Biochemist: The target is elongation factor Ts from Geotalea uraniireducens: MSITAAQVNELRKATGAGLMDCKKALTETGGDHEQAVDYLRKKGLAAASKKSGRVATEGLVGSYIHAGGKIGVLVEVNCETDFVAKNENFQAFVKDIAMHIAAASPLYVRREEVDPDVLEREKAIYRAKAKESGKPDNIVEKIIEGQVNKFYADICLLEQPFVKDSDKTVQTYLNETIAAIGENISIRRFAKFTLGEGLAKKESDFAAEVAAAAGV

The starting minibinder is: MIDEKKWFKESSLKPSNLTPDELLISIVIFSKQNGLYKSEKGVEEVIDKFAEAEGITFEEFLEKGRKDEEFFFKFLAYLGLIYKLNQ

Backbone model:
């Protein structure tokens, strides 16, 4: 008497995996919920890895305008075939990613796209702070490495906690979707607009500077 | 001192007009724009604690927050308070 329907349903709610996959995961892990979650996430990663080299030039440009009209997102998500582009699970994934971007404000899709100059400026800040501790250089380098990983997790879409389930990353959600659909899927690019972003809030200071200069 | 009702009004947001997912998104945006939690995980951990104290699930929290504005804005005030206490 090892695996109950209640256990399977709990795992299904937690992971979004199919009932048979959840039952198998629980069977393989002796009924341990957390180990079964890990089993399913590793399975999704392995399936996604097998497909990562496939050409994926179809897909969808998803959009999300947050209620109130102050935030808007466009995201391009590619898949292999036009049939998958019309698939309900694919379209739900694209919508979820657009909504996630609206909330989480990533700057890049993946860590490999981070501007080297941006990364080096962040490292310089981390190094300066770590040197104040007086710790040996090898410990300082470990501290910097950890802070860099946190930086990536903050700004890279794929490494962010997924807004609808923060126990998994967007990358994990992508891997699960690839496994479920059976095609390579990639998030290519996005744009986010926030109303008023980049407009000068210091116009009153500028007007005062102009007035002062004019009075000379 | 955050005025959560004013923020929602100025953002043209009304909880009763949002889906559960949109309400969650709005909480995360509120947190970031008011200088509270930067991570979705931090926000969702506070939701979990608040919901547990109320005897409801995360999903029930979102549904109740859509339907009971007083309950929802009580939560937003709690979010700001917990953030400041943890600094």
């Amino acid at each position: 008497m090892s695996i109950t329907a209640a256990q399977v349903n709990e795992l299904r709610k937690a992971t979004g995996a199919g009932l048979m996959d959840c039952k198998k995961a629980l069977t393989e892990t002796g009924g341990d919920h957390e180990q079964a979650v890990d089993y399913l996430r590793k399975k999704g990663l392995a399936a996604a890895s097998k497909k990562s080299g496939r050409v994926a030039t179809e897909g969808l440009v998803g959009s999300y305008i947050h209620a109130g009209g102050k935030i808007g997102v466009l995201v391009e998500v590619n898949c292999e075939t036009d049939f998958v582009a019309k698939n309900e699970n694919f379209q739900a994934f694209v919508k979820d990613i657009a909504m996630h971007i609206a909330a989480a404000s990533p700057l890049y899709v993946r860590r490999e796209e981070v501007d080297p100059d941006v990364l080096e400026r962040e490292k310089a800040i981390y190094r300066a702070k770590a040197k104040e501790s007086g710790k040996p250089d090898n410990i300082v380098e470990k501290i910097i490495e950890g802070q860099v990983n946190k930086f990536y997790a903050d700004i890279c879409l794929l490494e962010q906690p997924f807004v609808k389930d923060s126990d998994k990353t967007v990358q994990t959600y992508l891997n699960e979707t690839i496994a479920a659909i059976g095609e390579n899927i990639s998030i290519r690019r996005f744009a986010k607009f926030t109303l008023g972003e980049g407009l000068a809030k210091k116009e009153s200071d500028f007007a005062a500077e102009v007035a002062a200069a004019a009075g000379v | 001192m955050i005025d959560e009702k004013k923020w929602f009004k100025e953002s043209s947001l009304k909880p009763s007009n949002l889906t559960p997912d949109e309400l969650l998104i709005s909480i995360v945006i509120f947190s970031k724009q008011n200088g509270l939690y930067k991570s979705e995980k931090g926000v969702e951990e506070v939701i979990d604690k608040f919901a547990e104290a109320e005897g409801i699930t995360f999903e029930e929290f979102l549904e109740k927050g859509r339907k009971d504005e007083e309950f929802f804005f009580k939560f937003l005030a709690y979010l700001g308070l917990i953030y400041k206490l943890n600094q």

Structural biologist: Every structure and binding outcome here is predicted from a modelled interface, not measured.

Biochemist: How does p.Leu13Thr in the binder affect the bound state?

Structural biologist: Its predicted stability is about the same, so the start remains the current lead. Either loop residue rests against target Ala67, suggesting that threonine is large enough here, although binder Ile25 and Ser26 lose contacts with target His66.

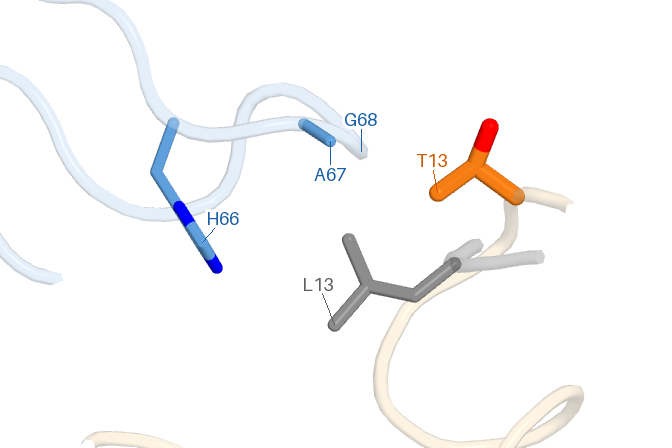
The p.Leu13Thr swap, with the old side chain gray, the new one orange, and target His66, Ala67 and Gly68 blue. These views use one predicted model apiece and draw its polar contacts as dashes; some don't hold up in repeat predictions, and the text doesn't count them.

Biochemist: Would p.Lys32Thr with p.Lys41Gly tighten or loosen the grip?

Structural biologist: Loosen it, the predictions say, so neither is kept. In binder helix 2, threonine loses lysine's packing and backbone hydrogen bond with target Ala104. In helix 3, glycine gives up the salt bridge to target Asp167. Either loss could matter.

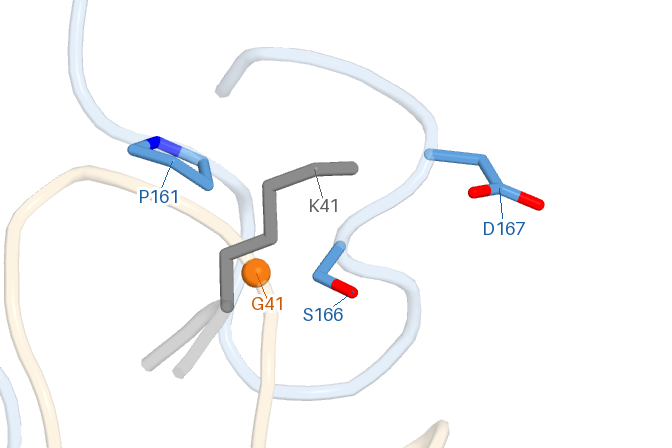
The p.Lys41Gly swap with target Pro161, Ser166 and Asp167.

Biochemist: Does the mutant with p.Glu22Trp, p.Val28Met and p.Ser39Met hold on more tightly?

Structural biologist: Seemingly not; its predicted grip is far looser, and it is dropped. Binder Val28 originally sits against target Ala103, while the other two only graze the target. Larger side chains may crowd the interface, but no reliable bound arrangement emerges to show how.

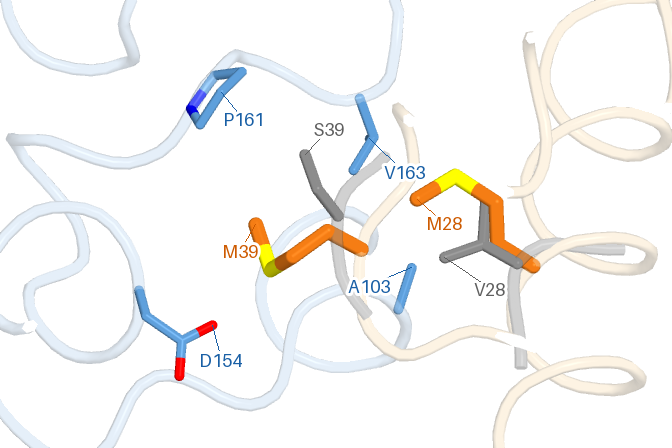
The p.Val28Met and p.Ser39Met swaps with target Ala103, Asp154, Pro161 and Val163.

Biochemist: Does pairing p.Lys32Arg with p.Glu44Arg gain or lose affinity?

Structural biologist: It gains predicted affinity and becomes the current lead. Binder Arg32 still packs against target Ala104, without lysine's hydrogen bond, and Arg44 in helix 3 loses glutamate's hydrogen bonds to target Ser166. These contacts don't explain the gain.

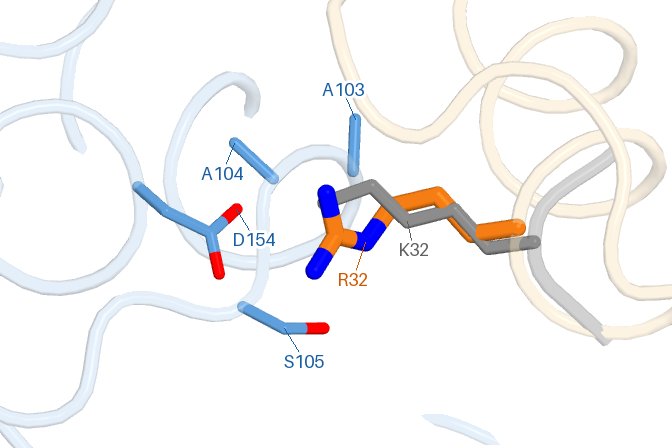
The p.Lys32Arg swap with target Ala103, Ala104, Ser105 and Asp154.

Biochemist: Could p.Leu24Trp with p.Gln33Asn give a tighter hold?

Structural biologist: No, the modelled hold is much looser, so both helix 2 swaps are discarded. Tryptophan hydrogen-bonds to the backbone of target Val163, but binder Ile25 loses its packing against target Met99 and Val163, perhaps displaced by the bulky ring. Asparagine also loses glutamine's light touch on target Ile71 and Thr194.

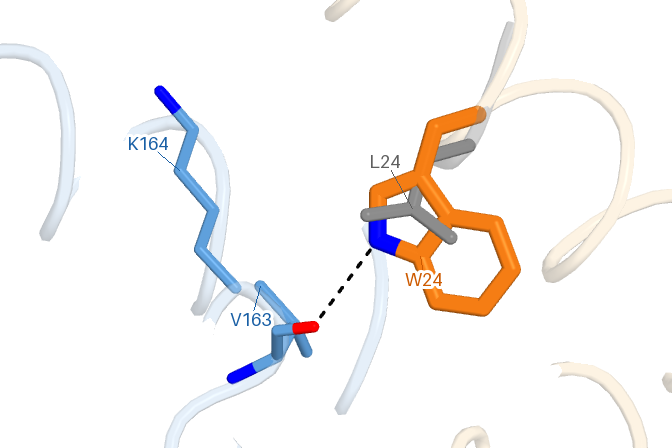
The p.Leu24Trp swap with target Val163 and Lys164.

Biochemist: Is p.Ser12Thr likely to hurt the interaction?

Structural biologist: No, it is expected to stay similar, and the current lead stands. This loop position keeps its contact with target Gly68 and adds a hydrogen bond to the neighbouring Ala67 backbone. Binder Leu13 stops packing there, possibly cancelling any benefit.

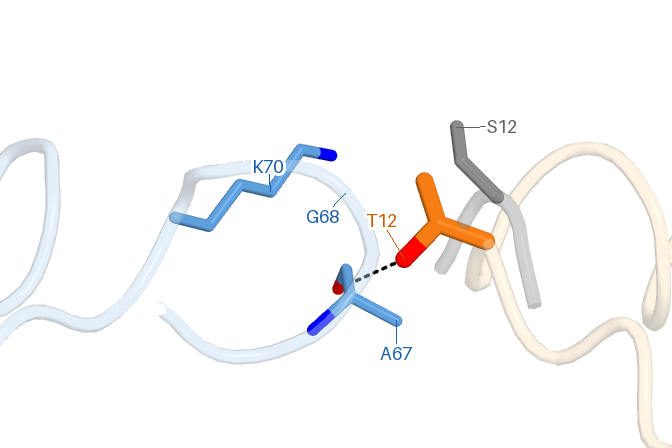
The p.Ser12Thr swap with target Ala67, Gly68 and Lys70.

Biochemist: What do p.Glu10Ser, p.Leu18Ile and p.Ile25Val together do to the bound state?

Structural biologist: They destabilise it in the model, so this mutant is set aside. Binder Ile25 packs against target His66, Met99, Ala103 and Val163, whereas valine here keeps only His66. Binder Ile18 gains packing against target Ala67, and position 10 still skims target Lys70. No single swap can be blamed.

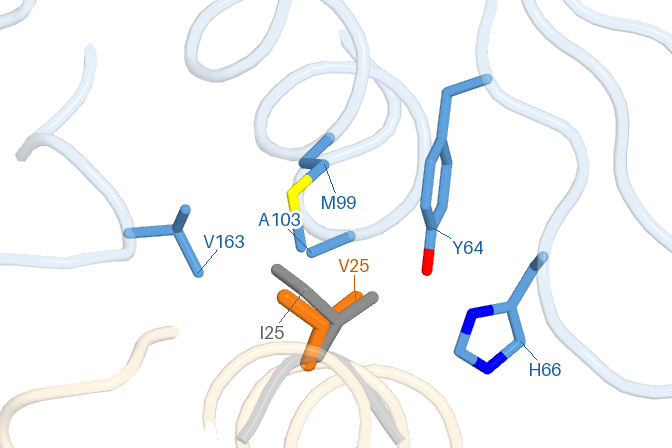
The p.Ile25Val swap with target His66, Met99, Ala103 and Val163.

Biochemist: Would p.Leu13Ser with p.Leu24Phe tighten or loosen the grip?

Structural biologist: Loosen it greatly, by prediction, and neither is kept. Serine trades packing against target Ala67 for a hydrogen bond to the Gly68 backbone, while phenylalanine only brushes target Val163. Lost nonpolar contact or another awkward ring at binder position 24 could be responsible.

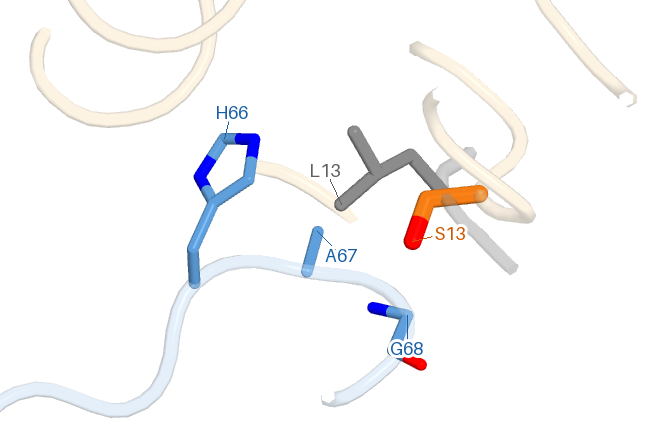
The p.Leu13Ser swap with target His66, Ala67 and Gly68.

Biochemist: Does the mutant with p.Ile25Met, p.Ile29Leu and p.Glu40Phe hold on more tightly?

Structural biologist: Seemingly not; its computed grip weakens sharply, so the current lead stays. Methionine loses target His66 and Ala103, and leucine loses target Ala102, although phenylalanine adds target Ser166. Side-chain shape on helix 2 may matter as much as hydrophobicity.

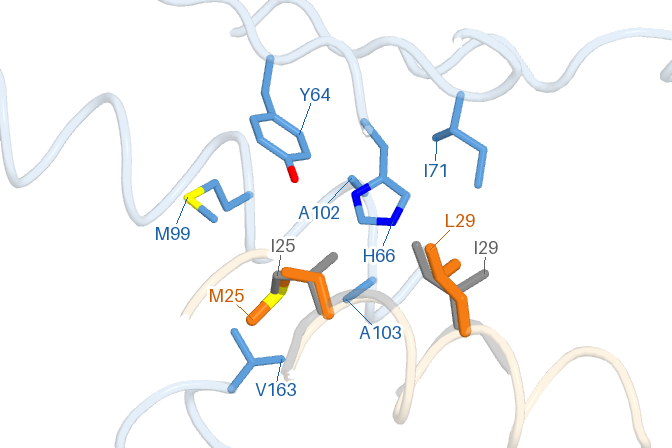
The p.Ile25Met and p.Ile29Leu swaps with target His66, Ile71, Met99, Ala102, Ala103 and Val163.

Biochemist: Does p.Ser12Tyr plus p.Ser26Thr gain or lose affinity?

Structural biologist: Neither is predicted, so the pair isn't carried forward. Tyrosine leans on target Lys70 instead of Gly68. Threonine retains a hydroxyl and the hydrogen bond to target His66, which may be why it is tolerated.

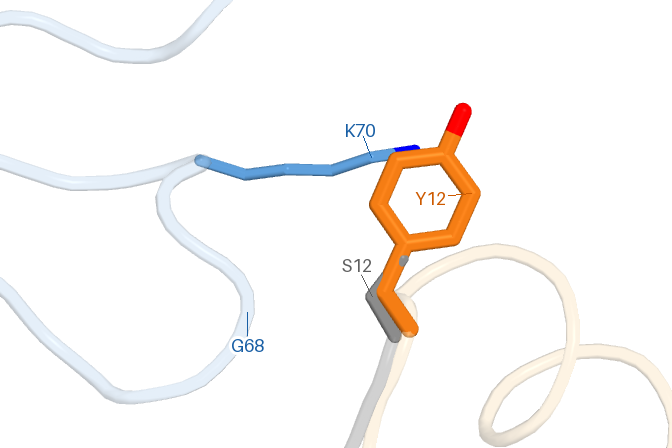
The p.Ser12Tyr swap with target Gly68 and Lys70.

Biochemist: Could p.Ser11Gly, p.Lys38Arg and p.Lys49Ala give a tighter hold?

Structural biologist: No, the modelled hold stays similar, and the current lead is unchanged. In a binder loop, Arg38 forms a salt bridge with target Asp154 but approaches the positive Lys150, so attraction and repulsion may balance. Binder position 11 remains peripheral, and 49 makes no lasting contact.

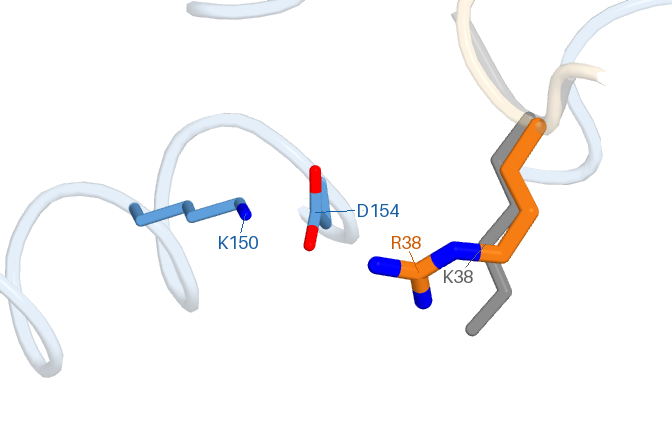
The p.Lys38Arg swap with target Lys150 and Asp154.

Biochemist: Is p.Ser26Leu likely to hurt the interaction?

Structural biologist: Yes, it is predicted to hurt badly and is dropped. Leucine lacks the hydroxyl that hydrogen-bonds to target His66, and the binder no longer settles convincingly on the target. This spot probably needs a small, polar side chain.

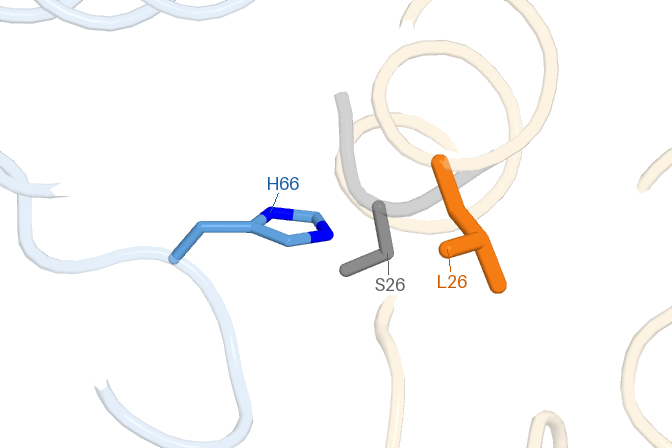
The p.Ser26Leu swap with target His66.

Biochemist: How do p.Lys41Glu, p.Ala77Lys and p.Leu81Lys affect the bound state?

Structural biologist: The modelled complex is destabilised, so none is kept. Binder Lys41 lies against target Ser166, whereas glutamate loses contact, perhaps repelled by target Asp167. The helix 5 positions make no steady target contact before or after, though lysines there might disturb the binder's fold.

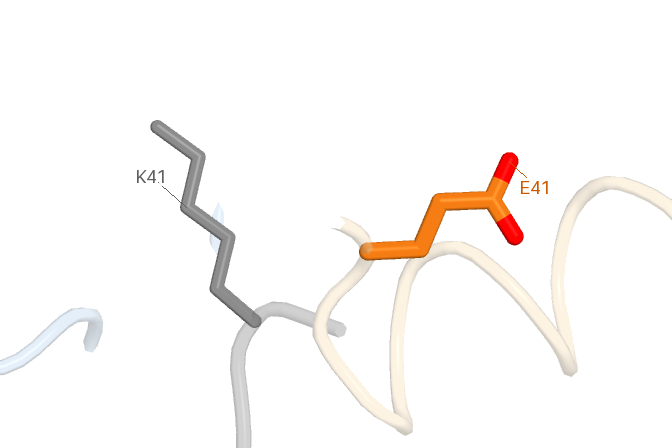
The p.Lys41Glu swap, with the old binder laid onto the new pose and no target residue close enough to draw.

Biochemist: Would p.Ile25Val alone tighten or loosen the grip?

Structural biologist: Tighten it, the model says, making this the current lead. Valine keeps target His66, Met99 and Ala103, while binder Leu24 takes over packing against target Val163 and binder Lys41 reaches target Pro161. The smaller side chain may let helix 2 seat better. Its earlier setback therefore seems to depend on the accompanying swaps.

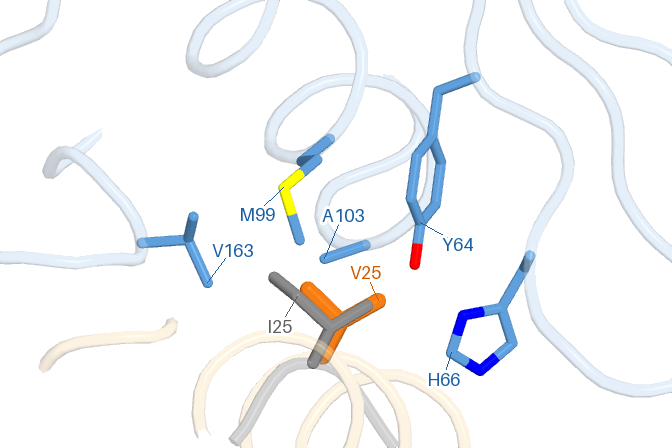
The p.Ile25Val swap with target Tyr64, His66, Met99, Ala103 and Val163.

Biochemist: Does the mutant with p.Leu13Ile, p.Glu40Pro and p.Ala53Glu hold on more tightly?

Structural biologist: Seemingly yes; its predicted grip improves, and it becomes the current lead. Isoleucine keeps target Ala67, proline keeps target Ala104 and Val163, and binder position 53 stays off the interface. The contacts don't account for the improvement or single out a swap.

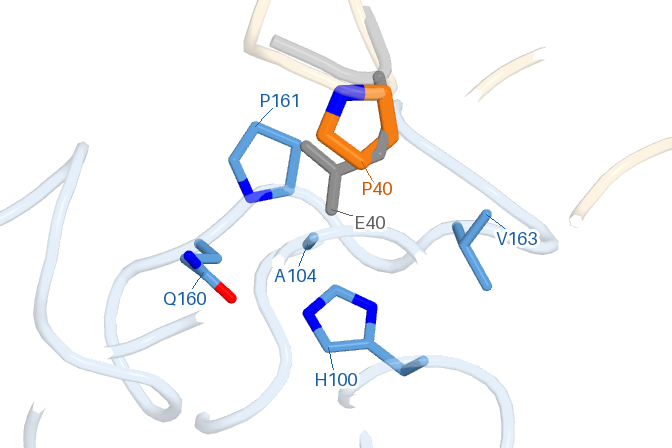
The p.Glu40Pro swap with target His100, Ala104, Gln160, Pro161 and Val163.

Biochemist: Which design ranks best overall?

Structural biologist: That one, predicted to bind far better than the start. It carries p.Leu13Ile, p.Ile25Val, p.Lys32Arg, p.Glu40Pro, p.Glu44Arg and p.Ala53Glu: MIDEKKWFKESSIKPSNLTPDELLVSIVIFSRQNGLYKSPKGVREVIDKFAEEEGITFEEFLEKGRKDEEFFFKFLAYLGLIYKLNQ

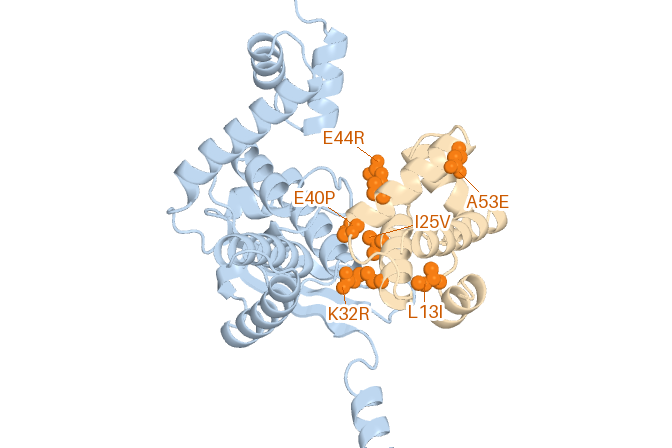
The final complex, with the target pale blue, the binder pale orange and side chains that differ from the start as orange spheres.

Biochemist: What does this target want from a binder?

Structural biologist: The predictions favor compact, branched nonpolar residues on binder helix 2, where Val25, Val28 and Ile29 together cover target His66, Ile71, Met99, Ala102 and Ala103. Beside them, position 26 suits a small hydroxyl side chain that bonds to target His66.

Around that core, binder Ile13 meets target Ala67, and binder Arg32 and Pro40 meet target Ala104. Binder Asp21 and Lys41 supply opposite charges for target Lys164 and Asp167, respectively.

The clearest thing to avoid is leucine at binder position 26. Aromatic rings at 24, methionine at 25 or 28, and removing lysine at 41 also look unfavorable, though that evidence comes only from combined swaps.